How can a small protein grip a helical surface where methionines, leucines and aromatic rings lie among charged side chains? It has to shield the greasy groups from water while leaving the charges solvated or paired. The target posing this problem is a bacterial metal/formaldehyde-sensitive transcriptional repressor.

Its sequence is: MPHSPEDKKRAITRVRRIKGQAEALERAIDAGTDCAPLLQQIVALRGAANGLMTEVMESHLRETFGPNINPNDDRAHDENVEAIMKILRTYFK

We start from a 65-residue minibinder: DETVAEFLRRYARTLGGDKRRALEILAEAAENLSPDELRAPIPEFTSPNVRELVEMVAAIMEAQQ

Here is the predicted structure of the unmutated complex.
């Protein structure tokens, strides 16, 4: 899970948006909204959930490999990278 | 919708050198292994961050099935 306060805040902000979208969808169903606009709301909700998933994945990748700016900095990142390459290659089929 | 393998390759393009290659290998693993097969090597990683990354990928693969 994101450890930085900024990463947590971004994730929670996305969750709050999803919560609001779910509440709006509930009201649209209760009101008897036609299928096309209802499906458009469902697609938007799915997109918001995908955005949250991407945000969480990116936060963890930043924690694992550090900032994108210095791809050539060095030994600790190299050990994580080498471990992934070496171990996963033995499990390929 | 974007698979976890497609996401990993997209993120890998923002990286260089060995970091990019590592994520490309993980993406290939996500395309070719079951989630349980991907989890099998997790105890061999010493980094908690790498273990959690591989578990996260496997979990997303299951969710996308």

All structures and effects of sequence changes here are computed, not measured.

If L33Q/Q64G is made, binding is likely to be poorer than at the start. Binder L33, in a loop, only grazes target Y91, as Q64 in helix 4 grazes target M53. The mutant cannot be placed reliably, and such light contacts do not explain the loss.

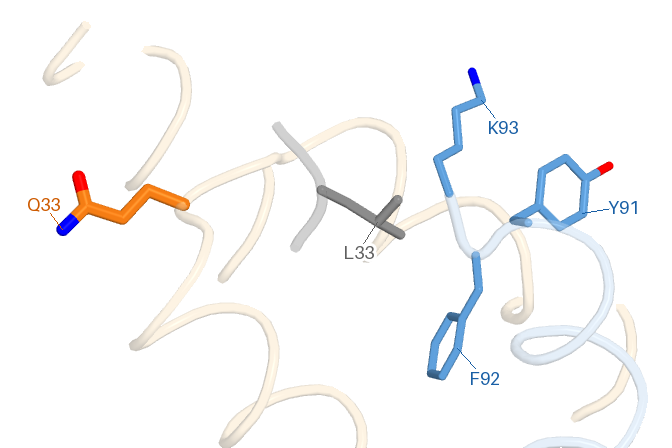
L33Q overlaid on the earlier pose, with the old side chain gray, the new one orange, and target Y91, F92 and K93 blue. Here and below, any dashes link polar atoms that lie close in one sampled model; a bond that most other predictions lack is treated as absent in the text.

Introduced into the binder, L15M/L53H lowers predicted affinity. Loop residue L15 hardly reaches target N68, but L53 in helix 4 rests against target H60 and L61. No dependable complex emerges, perhaps because a polar imidazole substitutes poorly for that leucine.

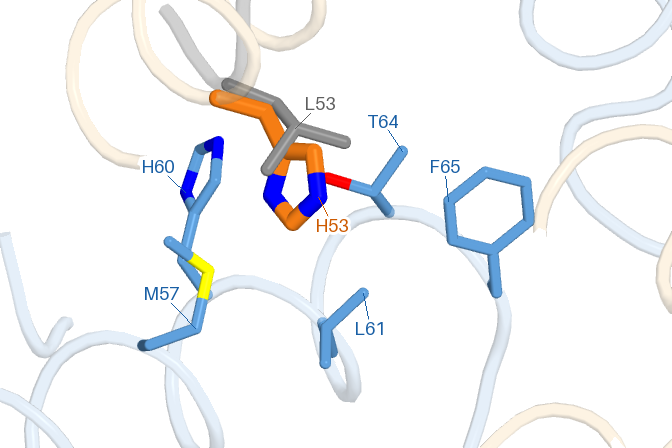
L53H beside target H60, L61 and T64.

With L23A/P41Q, the starting design is expected to be outperformed, and this mutant becomes the current lead. In helix 2, alanine keeps leucine's contact with target F65 but gives up target L61, which binder L8 now reaches. In helix 3, position 41 moves from target I87 and Y91 to target L88. A smaller residue 23 may let the helices settle differently, though neither swap is tested alone.

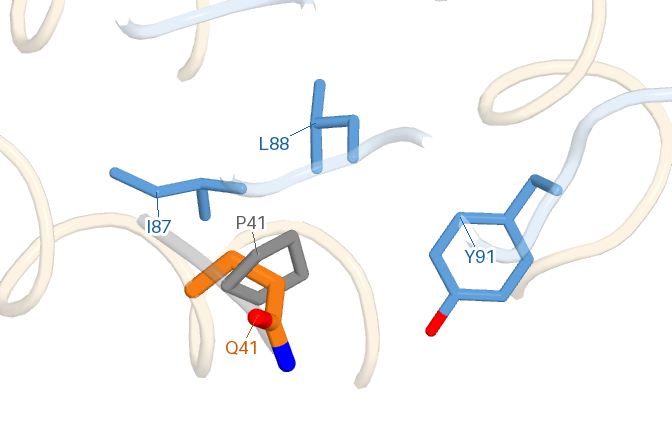
P41Q with target I87, L88 and Y91.

If V4N/D18W/F45W is made, binding is likely to be far poorer. In the lead, V4 skims target M57, D18 meets target M85, and loop residue F45 nestles among target A83, I84, I87 and L88. Tryptophan may be too large for that niche, but the mutant yields no trustworthy structure to check.

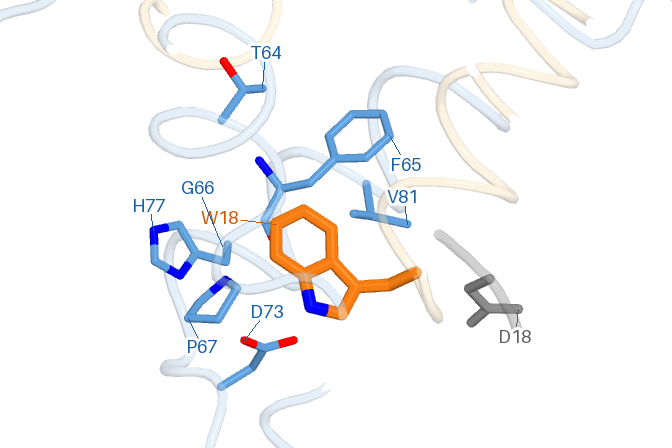
D18W overlaid on the earlier pose, near target F65, H77 and V81.

V4I/E52L improves predicted affinity, and both swaps are carried forward. E52, in helix 4, sits near the like charge of target E63, whereas leucine is neutral and lies against target H60. Position 4 only brushes target M57 either way, so relief of repulsion is a plausible explanation. Binder D1 also gains a salt bridge to target R46.

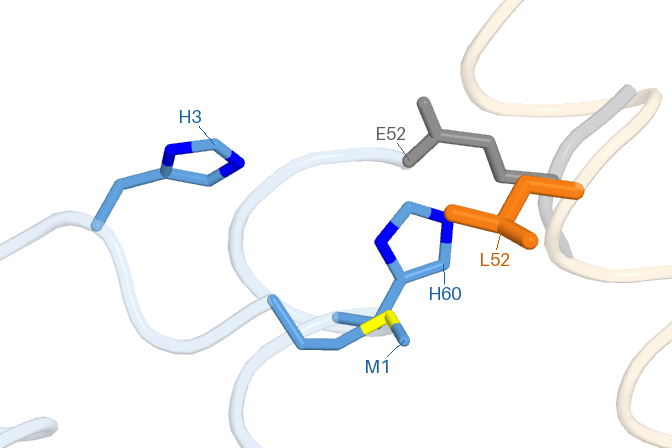
E52L beside target M1, H3 and H60.

Against D1E/A22D/F45L, the current lead is predicted to remain much the better binder. Its D1 pairs with target R46, and A22 in helix 2 fits against target F65, V81 and I84. Aspartate there would bring charge into a greasy patch, while F45L shrinks a well-surrounded side chain. Either could explain why no convincing complex forms.

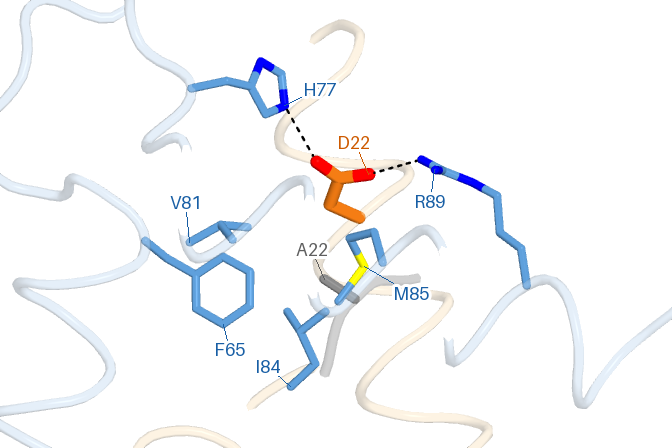
A22D among target F65, V81 and I84.

If D18E/L52E is made, binding is likely to be weaker. Position 18, in helix 2, loosens its hold on target M85, the restored glutamate at 52 scarcely reaches target H60, and the salt bridge to target R46 disappears. This agrees with a preference for leucine at 52, although the swap again has a companion.

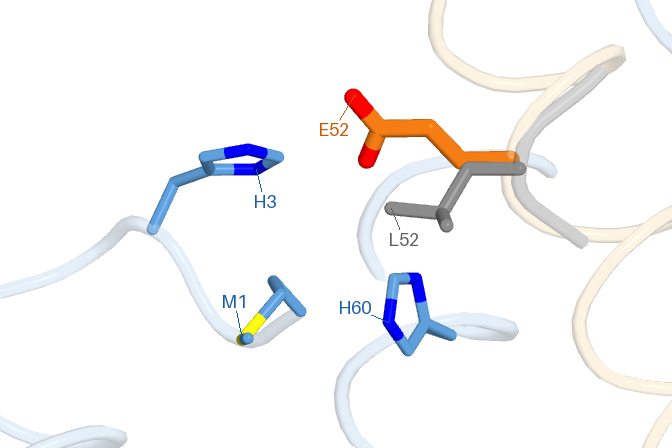
L52E near target M1, H3 and H60.

Introduced together, I4V/F7A/D18E raises modelled affinity and gives the new lead. In helix 1, F7 spans target T54, M57, E58 and L61, while alanine retains only the threonine. Yet binder V4 and L8 now both settle onto target M57, and the backbone of E2 hydrogen-bonds to target N50. E18 meets target M85 as aspartate did. Removing the ring may let the helix seat better: a side chain with many contacts can still obstruct its neighbours.

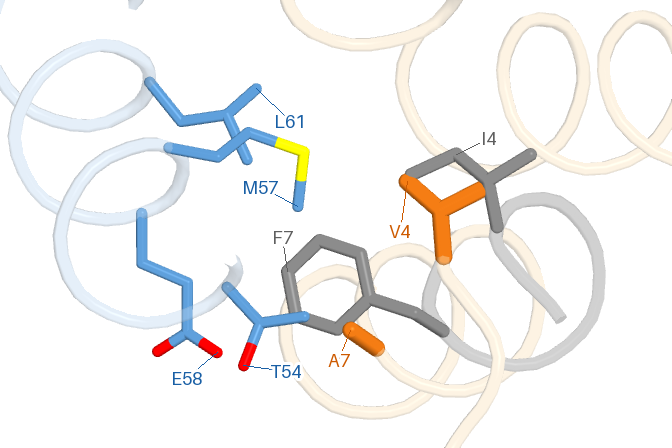
F7A and I4V facing target T54, M57, E58 and L61.

If E28Y/L33F/L53R goes ahead, the current lead is expected to bind far better than the mutant. Its E28 touches target F92, L33 touches target Y91, and L53 covers target H60 and L61. The new arrangement is uncertain, but arginine at 53 would put a charge where histidine has already accompanied a loss.

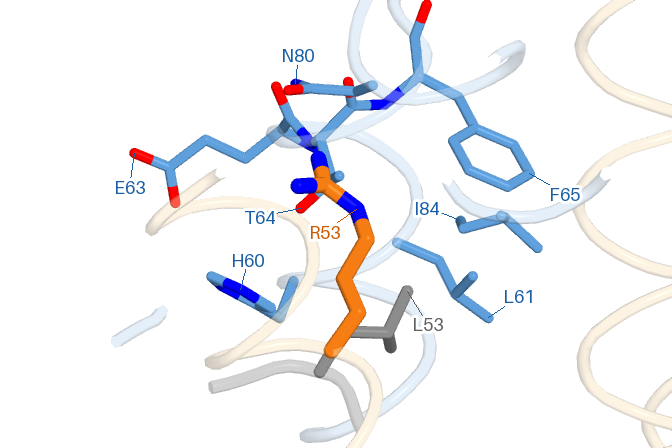
L53R overlaid on the earlier pose, near target H60, L61 and I84.

With A23V/N49Y, binding is likely to be much poorer. Binder A23 lies just within reach of target F65, while N49 in helix 4 sits against target H60 and T64, its backbone hydrogen-bonded to the histidine. Both swaps add bulk, so crowding is possible, though the mutant has no reliable placement.

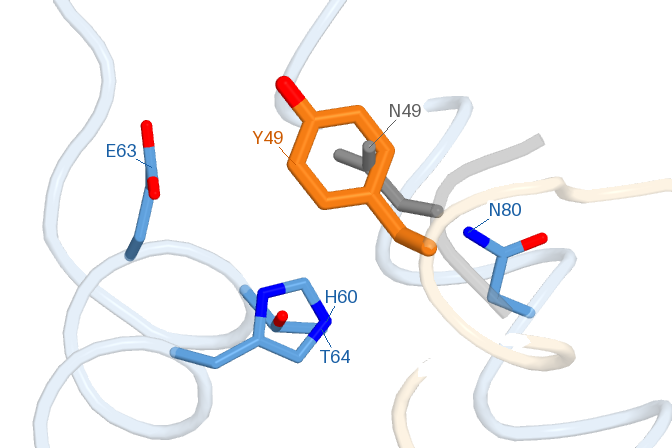
N49Y beside target H60, E63, T64 and N80.

A7E/L8F severely compromises predicted affinity. In the lead, these helix 1 neighbours cover target T54, M57 and L61. Glutamate might be repelled by target E58, and phenylalanine might overfill the leucine's space. Without a credible complex, both remain inferences.

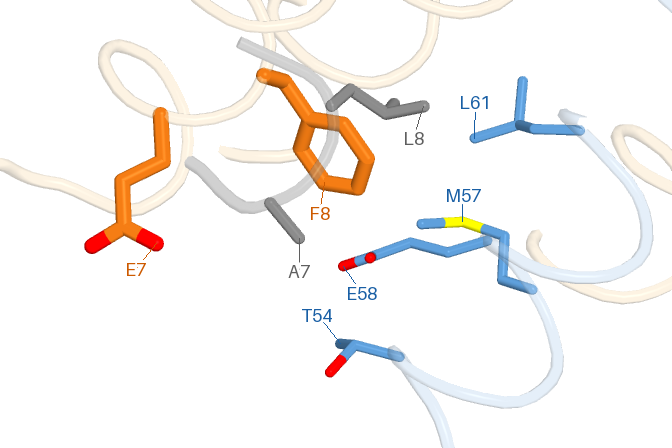
L8F and A7E overlaid on the earlier pose, facing target T54, M57, E58 and L61.

The current lead is also predicted to far outperform N32K/V57E. Binder N32, in helix 2, only skirts target Y91, and V57, in helix 4, only skirts target M57. These contacts say little about why the mutant finds no settled position; a charge at 57 might disturb the binder's own packing.

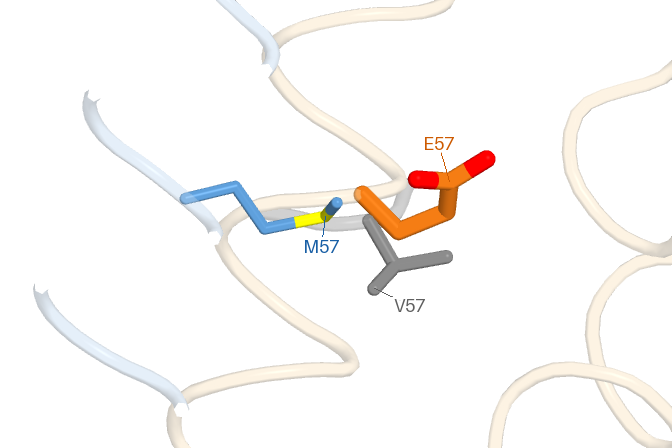
V57E overlaid on the earlier pose, near target M57.

If A7N/E18I is made, binding is likely to be far weaker. Binder N7 leaves target T54 to hydrogen-bond with target E58, and I18 reaches target V81 as well as M85. Locally this looks attractive, but D1, E2 and L8 lose their links to target R46, N50 and M57, respectively. The new contacts seem to come at the cost of seating helix 1.

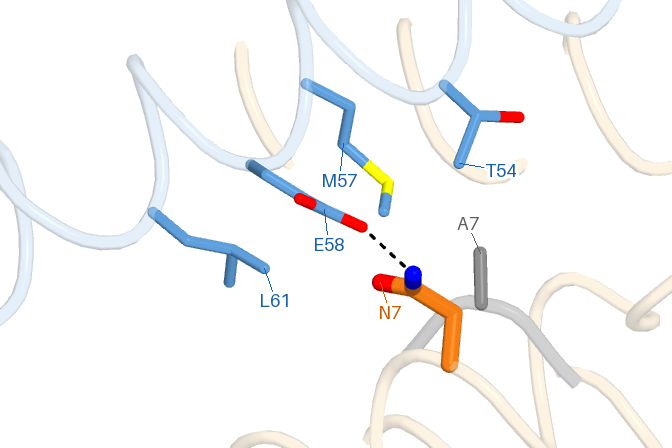
A7N with target T54, M57, E58 and L61.

Introduced into the binder, L8F/I60Y sharply reduces computed affinity. L8 lies on target M57 and L61, and I60, in helix 4, on target M53 and M57. Both new rings would thus bear on the same methionine and may not fit, though their contacts cannot be assigned.

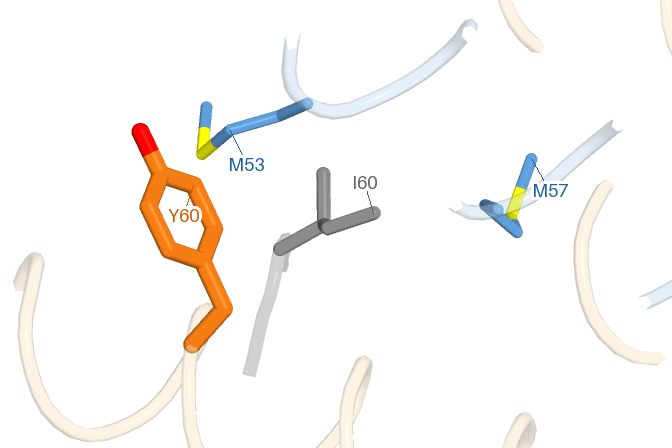
I60Y overlaid on the earlier pose, by target M53 and M57.

Against R21K/N32E/A63R, the current lead is expected to stay far ahead. Its R21, in helix 2, leans on target M85, N32 is peripheral, and A63, in helix 4, meets target M53. A long, charged arginine may suit that methionine poorly, but the mutant's geometry is unresolved and no swap can be singled out.

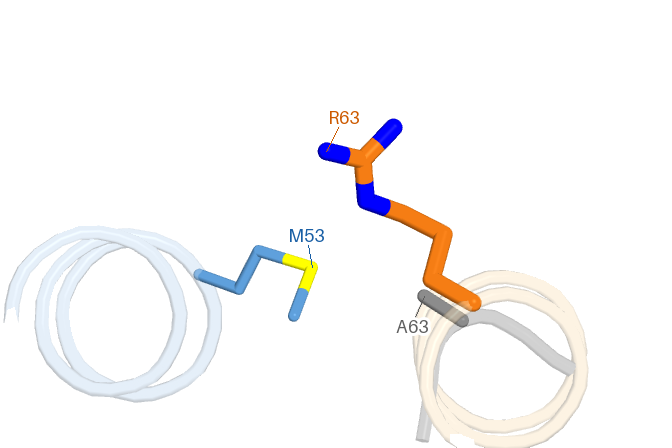
A63R overlaid on the earlier pose, next to target M53.

If L8F/L33V/L53R is made, binding is likely to be much worse. Between them, these binder leucines cover target M57, H60, L61 and Y91, and no dependable complex survives their replacement. L8F and L53R each recur in large losses with different partners, which casts suspicion on both.

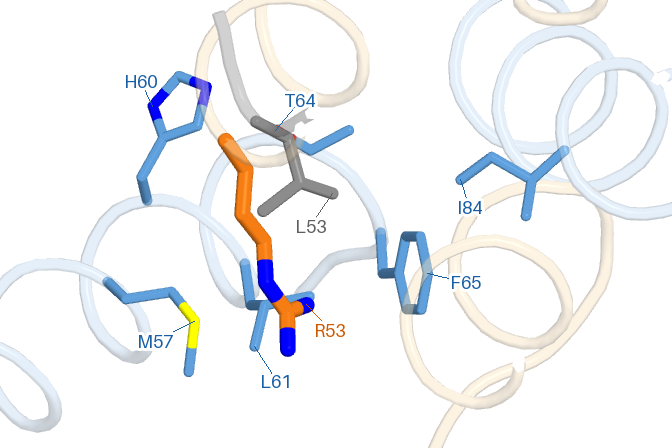
L53R overlaid on the earlier pose, among target M57, H60, L61 and F65.

The best design is therefore the lead produced by I4V/F7A/D18E. It differs from the start by F7A/D18E/L23A/P41Q/E52L, has a confidently modelled interface, and is predicted to bind far better.

Its sequence is: DETVAEALRRYARTLGGEKRRAAEILAEAAENLSPDELRAQIPEFTSPNVRLLVEMVAAIMEAQQ

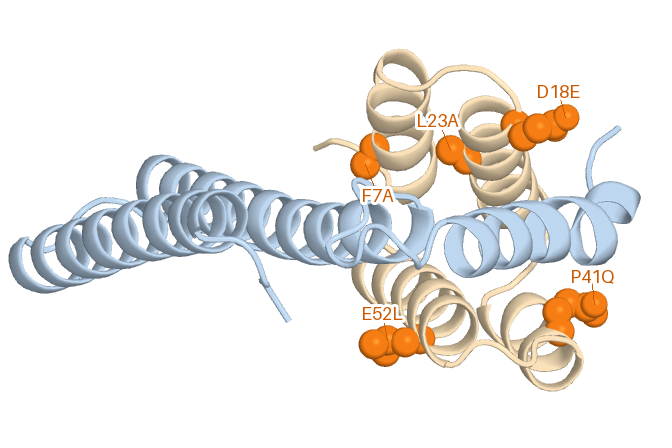
The final complex, with the target pale blue, the binder pale orange, and side chains changed from the start as orange spheres.

What does this target want? The predictions favor a broad nonpolar face with carefully sized side chains. Binder L8, L53, M56 and I60 supply aliphatic and sulfur-containing groups to the target stretch from M53 to L61. Binder A22, I25 and F45 supply a methyl, a branched chain and a ring to the target stretch from V81 to F92. Polar links complete the interface: binder D1 and R10 form salt bridges with target R46 and E58, while binder Q41 and the backbone of N49 hydrogen-bond to target Y91 and H60.

Since the swaps come in groups, individual preferences remain inferences. On the binder, the predictions favor alanine at 7 and 23, leucine over glutamate at 52, and keeping phenylalanine at 45. They disfavor polar or charged replacements at 7, 22, 53, 57 and 63, and aromatic bulk at 8, 49 and 60.